# Fitting a minibinder to the strands and loops of ChpS

A protein surface that mixes exposed nonpolar side chains with charged ones poses a chemical problem: a partner must cover the first kind without cutting the second off from water or a countercharge. The antitoxin ChpS from Pseudomonas presents such a surface, here to a minibinder of 93 residues. The structures and binding outcomes that follow are computational estimates, and none has been measured.

The target sequence, which may be one domain of ChpS, is: MTLKIPCGNISQALAELLPGESLLIPCNGKTIQVTQSSITSMLKKRNLIMAEFSQRKTLLVRDEHSLPDPLILVSRHSVREEPSAV

The starting binder is: GPLFFAELDENGKVYVGIADPGETPEDEEWTPTERMPASKFFREIVKRFGRRALRRVRRLVRILERLAKKLSGWERKAIKALIKFLKKVLRFA

The two are predicted to dock like this:
Amino acid sequence: MTLKIPCGNISQALAELLPGESLLIPCNGKTIQVTQSSITSMLKKRNLIMAEFSQRKTLLVRDEHSLPDPLILVSRHSVREEPSAV
Amino acid sequence: GPLFFAELDENGKVYVGIADPGETPEDEEWTPTERMPASKFFREIVKRFGRRALRRVRRLVRILERLAKKLSGWERKAIKALIKFLKKVLRFA
Repeated sequence: MTLKIPCGNISQALAELLPGESLLIPCNGKTIQVTQSSITSMLKKRNLIMAEFSQRKTLLVRDEHSLPDPLILVSRHSVREEPSAV
Repeated sequence: GPLFFAELDENGKVYVGIADPGETPEDEEWTPTERMPASKFFREIVKRFGRRALRRVRRLVRILERLAKKLSGWERKAIKALIKFLKKVLRFA
């Protein structure tokens, strides 16, 4: 599984996300709920197939001096075959 | 320092990863280290940062234990699972 953190345009990164790839989206001071809604809106505006995407909560733990940061793990799956082998 | 990732899926399973400092979230695409066994995670820490970095992992565990007492819900569950995982990693030292 390929995991990426976008360095700029989140909407563009979502559009470029390939099946089997995942993207970590920072909440940047917003709540998990607000961030998930924003991601859903970006997917809709791009006319992407919503059933191919999942959103999960995650925490980024950087080091012993920083508080954990909430991130949203956005994964793109194939809907025609075995969706995930965990 | 190293970056650690913890993901909680819908079944309550926590996945942990680590990234090199030069491949931080603020820079660019980075090579994922998520969802690996504790033995592999130990080897990656030692390979990338040397065995002395394990002292930082021990300190991180202590800090996370204090933080978990102040958290609730999914955050507390995720942090407790991360603590358990990191303690497994430290057993290889």

Much of the site lies along a target strand running from R56 to V61. Binder F5, E7 and D9, on the first strand, meet its R56, T58 and L60, while binder W74, I79 and L82, on the third helix, cover K57 through L59 and V61. The binder's second helix lies against the target loop carrying E64 and P68, and a long binder loop meets the target's N-terminal L3, K4 and I5.

## The rim of the interface

The first design carries F4W, and the modelled interaction gets weaker. Binder F4, on the first strand, only grazes target V61 and R62. With the larger tryptophan there, the binder cannot be placed reliably on the target, so its new contacts are unknown.

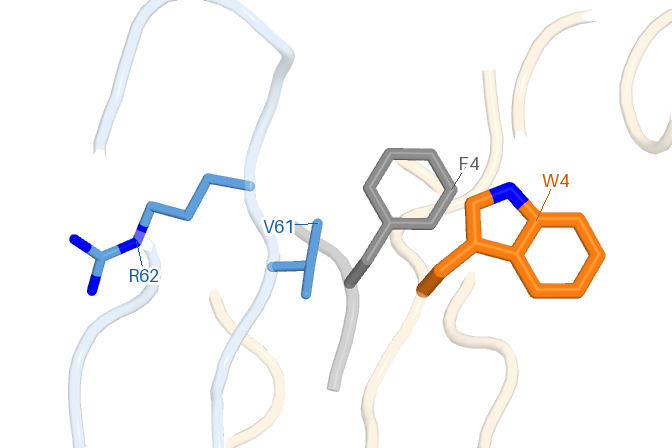
Binder F4W beside target V61 and R62, with the old side chain in gray, the new one in orange and target residues in blue. The close-ups each come from a single predicted structure, whose polar contacts are dashed; only those that persist from model to model count as bonds in the text.

Combining E34Q with A78K gives a predicted loss against the start. Binder E34 is a loop residue with no lasting target contact, and A78, on the third helix, just brushes target L59. Lysine may be a poor neighbor for that leucine, but the variant's placement is uncertain and either replacement could be responsible.

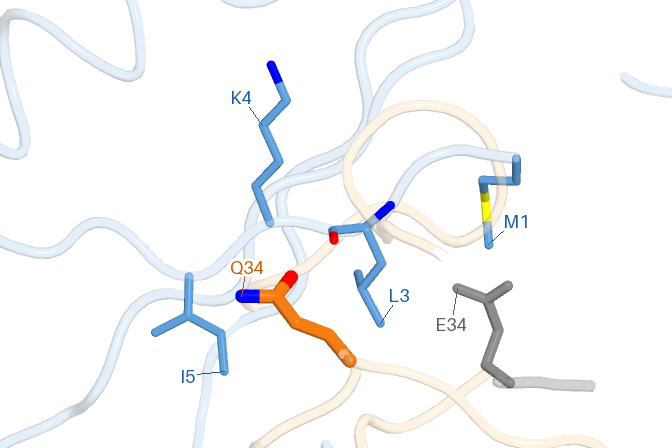
E34Q, with the variant laid onto the earlier design's pose, near target M1, L3, K4 and I5.

With F4V, the modelled interaction is also weaker than at the start. The light contact with target V61 and R62 gives way to a poorly defined complex. Since both a larger and a smaller side chain fare worse, phenylalanine may have a shape that supports the binder's own fold.

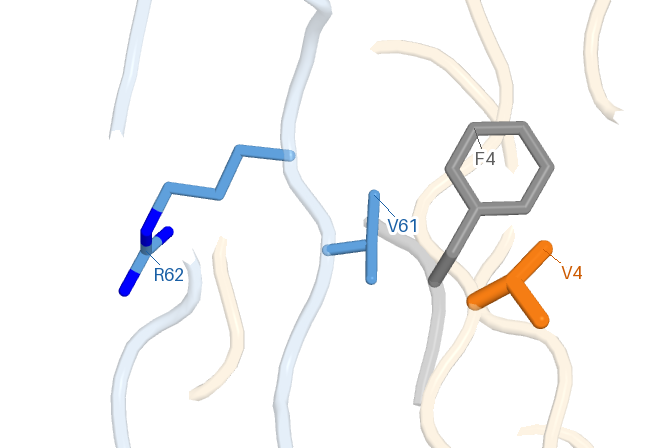
F4V beside target V61 and R62.

The single replacement E34F brings a predicted loss. It puts an aromatic ring where the binder loop had a carboxylate with no steady target partner, and no dependable binding arrangement emerges. The contacts do not explain this result.

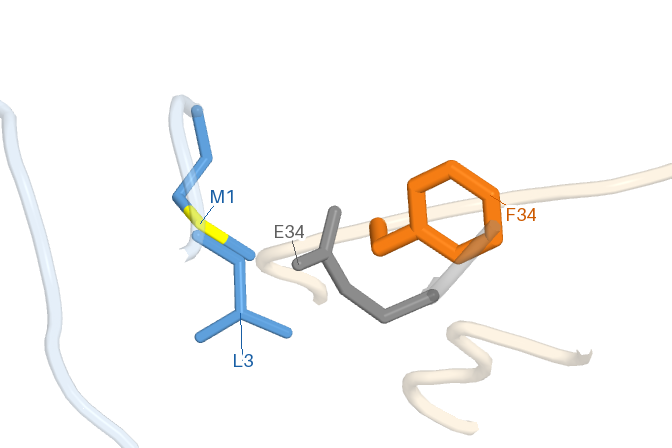
E34F near target M1 and L3.

## The helices and their neighbors

The next design pairs P32D with R56Q and weakens the modelled interaction. In the starting design, still the best so far, binder P32 in the loop rests on target L3, and binder R56 on the second helix forms a salt bridge with target E64. Aspartate offers the leucine a charge, and glutamine cannot form the ion pair. Either change might matter, but the variant's geometry is too uncertain to say.

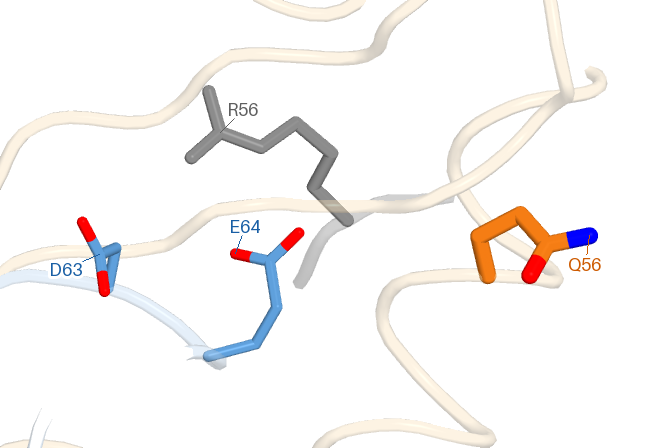
Binder R56Q, with the variant laid onto the earlier design's pose, beside target D63 and E64.

A6S together with A78E likewise produces a predicted loss. Both binder alanines, one on the first strand and one on the third helix, lightly touch target L59, and their replacements leave no clear binding mode. Polar groups may be unwelcome around this leucine, which would also fit A78K, although neither position is tested alone.

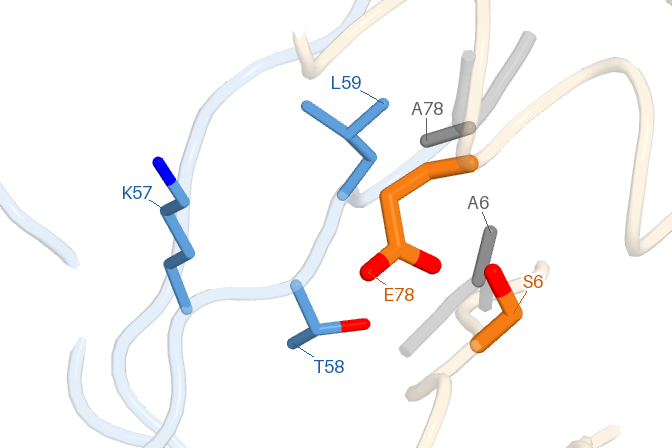
A6S and A78E with target K57, T58 and L59.

W74S makes the modelled interaction much weaker. The broad indole of binder W74 lies across target K57, T58 and L59, and with serine the binder has no well-defined position. Serine is far too small to cover the same stretch, which suggests that this tryptophan anchors the third helix to the target.

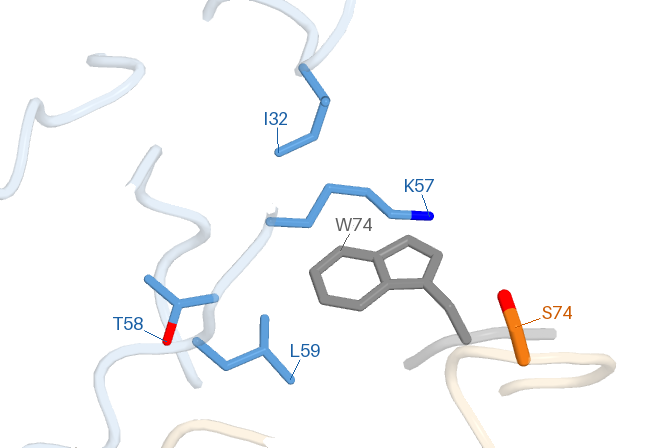
W74S, with the variant laid onto the earlier design's pose, among target I32, K57, T58 and L59.

A design with L67V and I79W shows a large predicted loss. Binder L67, on the second helix, originally meets target P68, and binder I79, on the third, meets target L59. Valine shortens the reach of one contact, while tryptophan may crowd the other. The two effects cannot be separated, and the new complex is not reliably modelled. The start remains the best design so far.

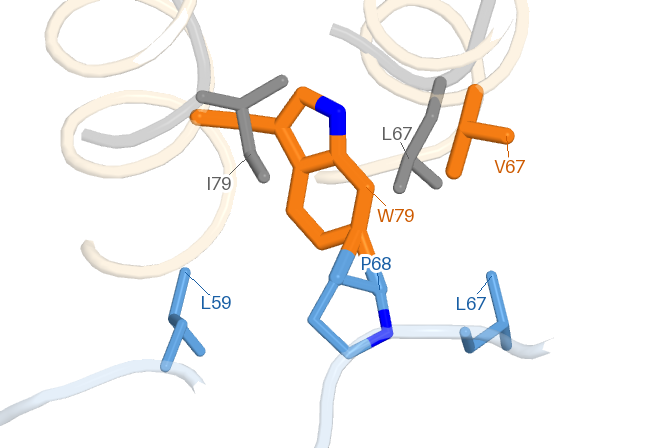
I79W and L67V with target L59, L67 and P68.

## The long loop and the first strand

E28V yields a large predicted gain and is carried forward. The binder's loop glutamate only skims target I5, and the valine only skims target L3, so direct contact explains little. Elsewhere, binder E7 gains a hydrogen bond to target T58, and binder E10 comes against target R56. Removing a charge from this acidic loop, or restricting it with a branched residue, may let the binder settle differently.

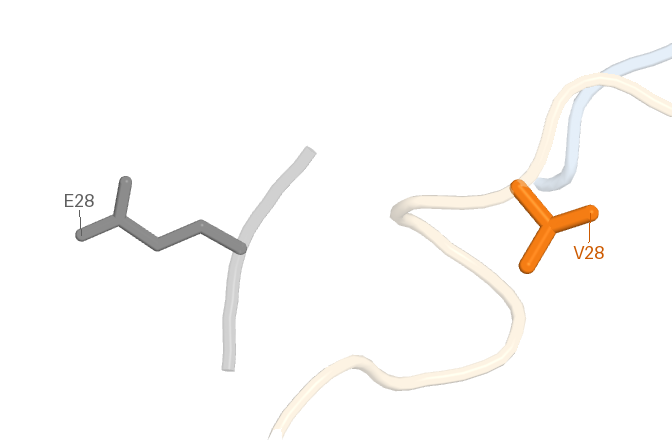
E28V, with the old binder laid onto the new pose and no target residue close enough to be drawn.

Adding F5R to this design makes the modelled interaction much weaker. Binder F5, on the first strand, now lies against target L60 and R62. Arginine still reaches L60 but brings its positive charge close to R62, so repulsion is a likely cause. Although binder E29 picks up target T2, binder P25, E26 and W74 lose their contacts with target L60, I5 and I32, respectively. The phenylalanine stays.

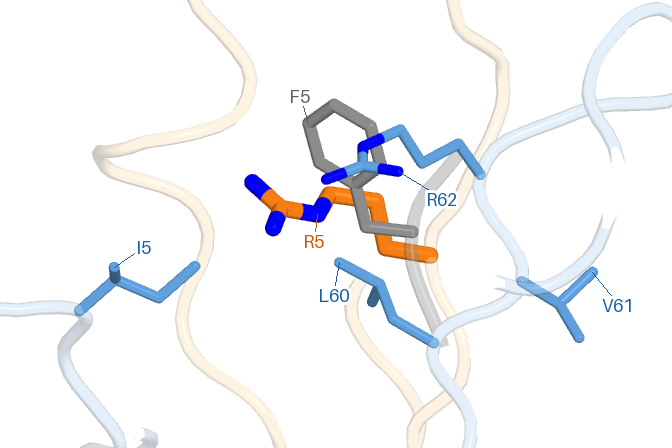
F5R with target I5, L60, V61 and R62.

When E7V and I63F are made together, the modelled interaction gets much stronger. Binder E7 lay against target L24 and L60 and hydrogen-bonded to T58. Valine gives up that bond but touches all three with a nonpolar side chain well suited to a strand. On the second helix, binder F63 keeps the isoleucine's contact with target E64 and extends to S66.

The predicted gain comes even though binder R56 loses its contact and salt bridge with target E64, and binder L60 parts from target V61. Taking a carboxylate away from the leucines is a plausible benefit, as is the wider reach of the ring, but neither can be credited alone. Both replacements join E28V in the best design so far.

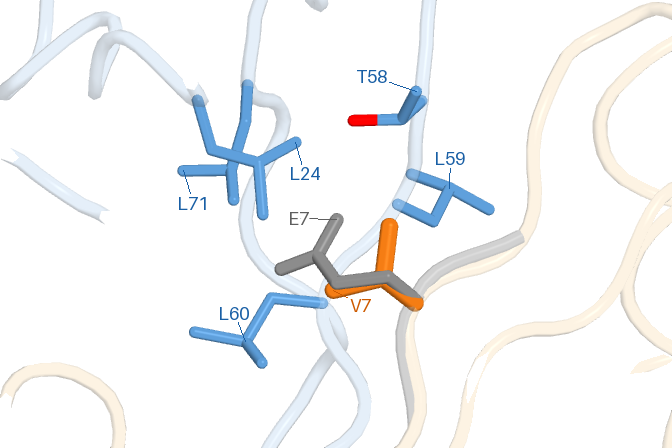
E7V among target L24, T58, L59, L60 and L71.

F5Y leaves the modelled interaction essentially unchanged and is not kept. Tyrosine rests against target R62 as phenylalanine does, and binder L60 gains a contact with target D63. Taken with F5R, this suggests that the position suits an uncharged aromatic ring, with or without a hydroxyl.

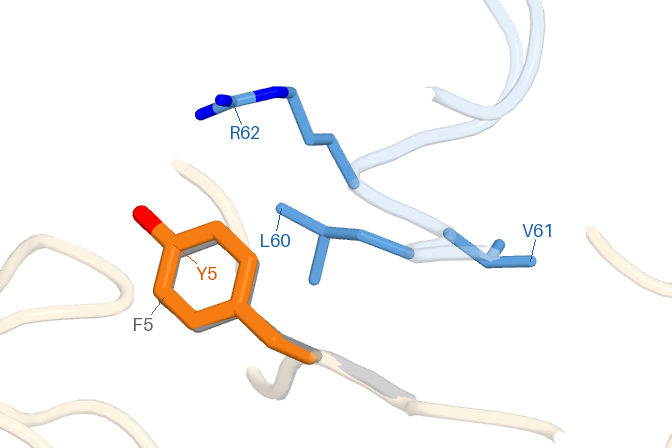
F5Y beside target L60, V61 and R62.

W30Y strengthens the modelled interaction. In the binder loop, tryptophan contacts target L3, L24 and L60. Tyrosine retains these, adds target I5 and forms a backbone-to-backbone hydrogen bond with L3. The smaller ring may allow the main chains to approach closely enough to pair. Binder E29 also comes against target K4, while binder V7 leaves target L60 and binder Y15 leaves target M1. This becomes the best design so far.

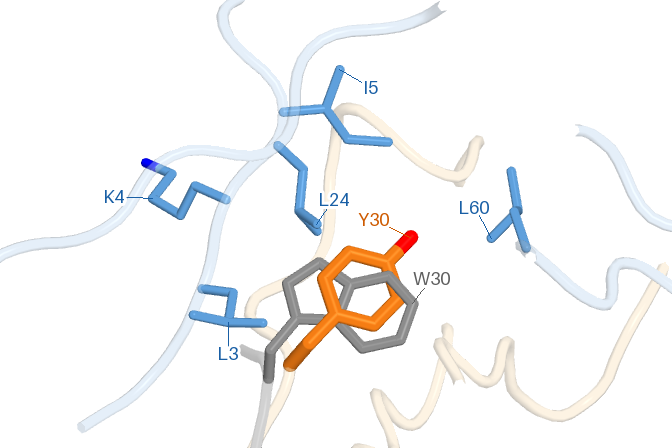
W30Y among target L3, K4, I5, L24 and L60.

## Charged positions around the site

Reversing a charge with R59E gives no appreciable predicted change, and the replacement is not retained. Binder R59, on the second helix, forms a salt bridge with target E64, whereas glutamate puts like charges side by side. The contacts alone would suggest a loss, so this pair may be screened by water and contribute little.

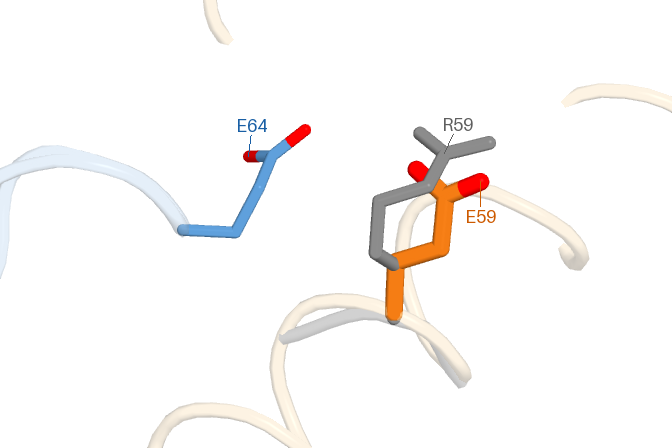
Binder R59E beside target E64.

With R35L, the modelled interaction stays about level, so the arginine remains. This binder loop residue has only glancing contact with target M1 and T2, and leucine merely brushes M1. Binder D9 gains a contact with target R56, but the leucine itself probably covers too little of the target to matter.

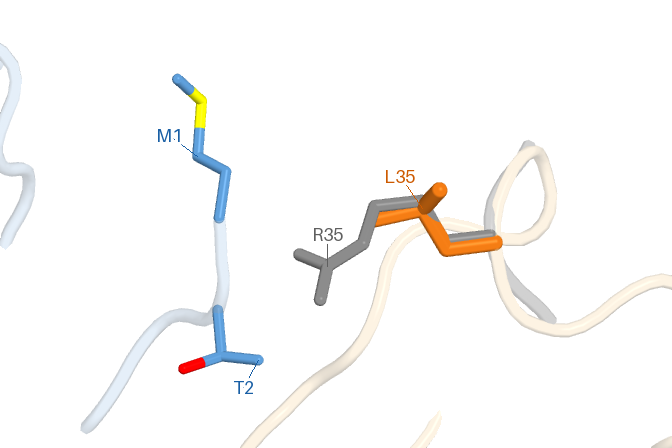
R35L near target M1 and T2.

N11Q combined with E29W produces neither a clear predicted gain nor a loss. Both sit in binder loops. The longer glutamine turns a faint contact with target R56 into a hydrogen bond, and tryptophan lies against target K4 as glutamate did. Binder E10 trades its contact with target R56 for a salt bridge with K57, binder P25 meets target R62, and binder E26 gains a backbone hydrogen bond to target K4. New polar contacts may only repay the cost of displacing water, and neither replacement is kept.

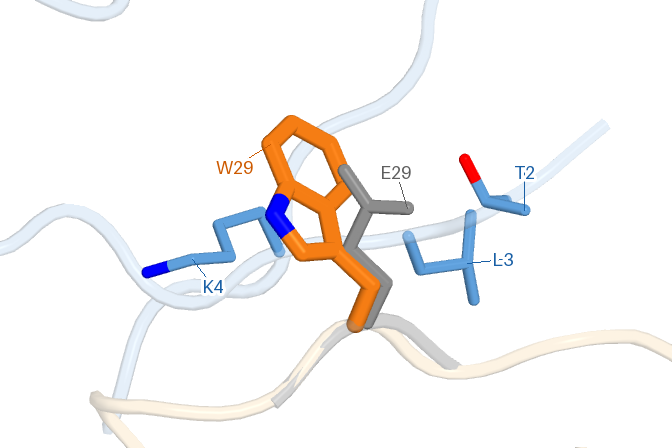
E29W with target T2, L3 and K4.

## The interface as a whole

The best design overall carries E7V, E28V, W30Y and I63F. Its modelled interaction is much stronger than that of the start, and its interface is predicted with confidence.

Its sequence is: GPLFFAVLDENGKVYVGIADPGETPEDVEYTPTERMPASKFFREIVKRFGRRALRRVRRLVRFLERLAKKLSGWERKAIKALIKFLKKVLRFA

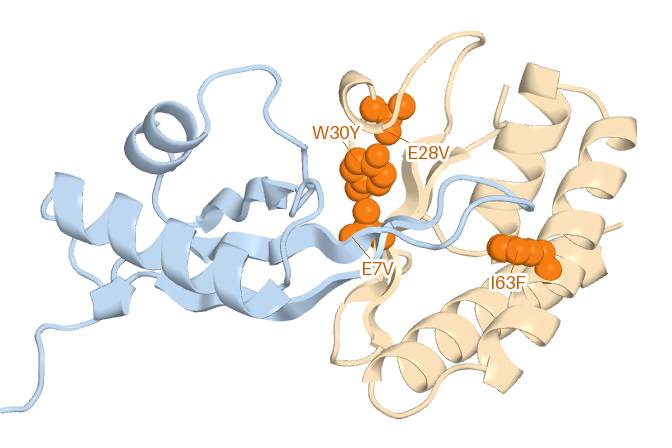
The whole final complex, with the target in pale blue, the binder in pale orange and the side chains that differ from the start as orange spheres.

The predictions favor a binder that pairs with the target's strand and covers the nonpolar side chains around it. Binder A6, L8 and E10 make backbone hydrogen bonds with target V61, L59 and K57. Beside this pairing, the favored design has an uncharged aromatic ring at position 5 against target R62, and valine at 7 against target L24 and T58. That valine is supported only jointly with phenylalanine at 63, which meets target E64 and S66.

On the helices, the predictions favor a broad ring at binder position 74 over target K57 to L59, with aliphatic L67 and I79 retained against target P68 and L59. In the long loop, they prefer tyrosine at 30 against target L3, I5, L24 and L60, and valine over glutamate at 28. Binder F4 and E34 are best left in place despite having little contact with the target.

The changes to avoid, on these predictions, are a positive charge beside target R62, a small polar residue in place of binder W74 and, less certainly, polar or oversized side chains around target L59. Peripheral polar contacts, such as the salt bridge from binder R59, appear to count for less than well-fitted nonpolar surface.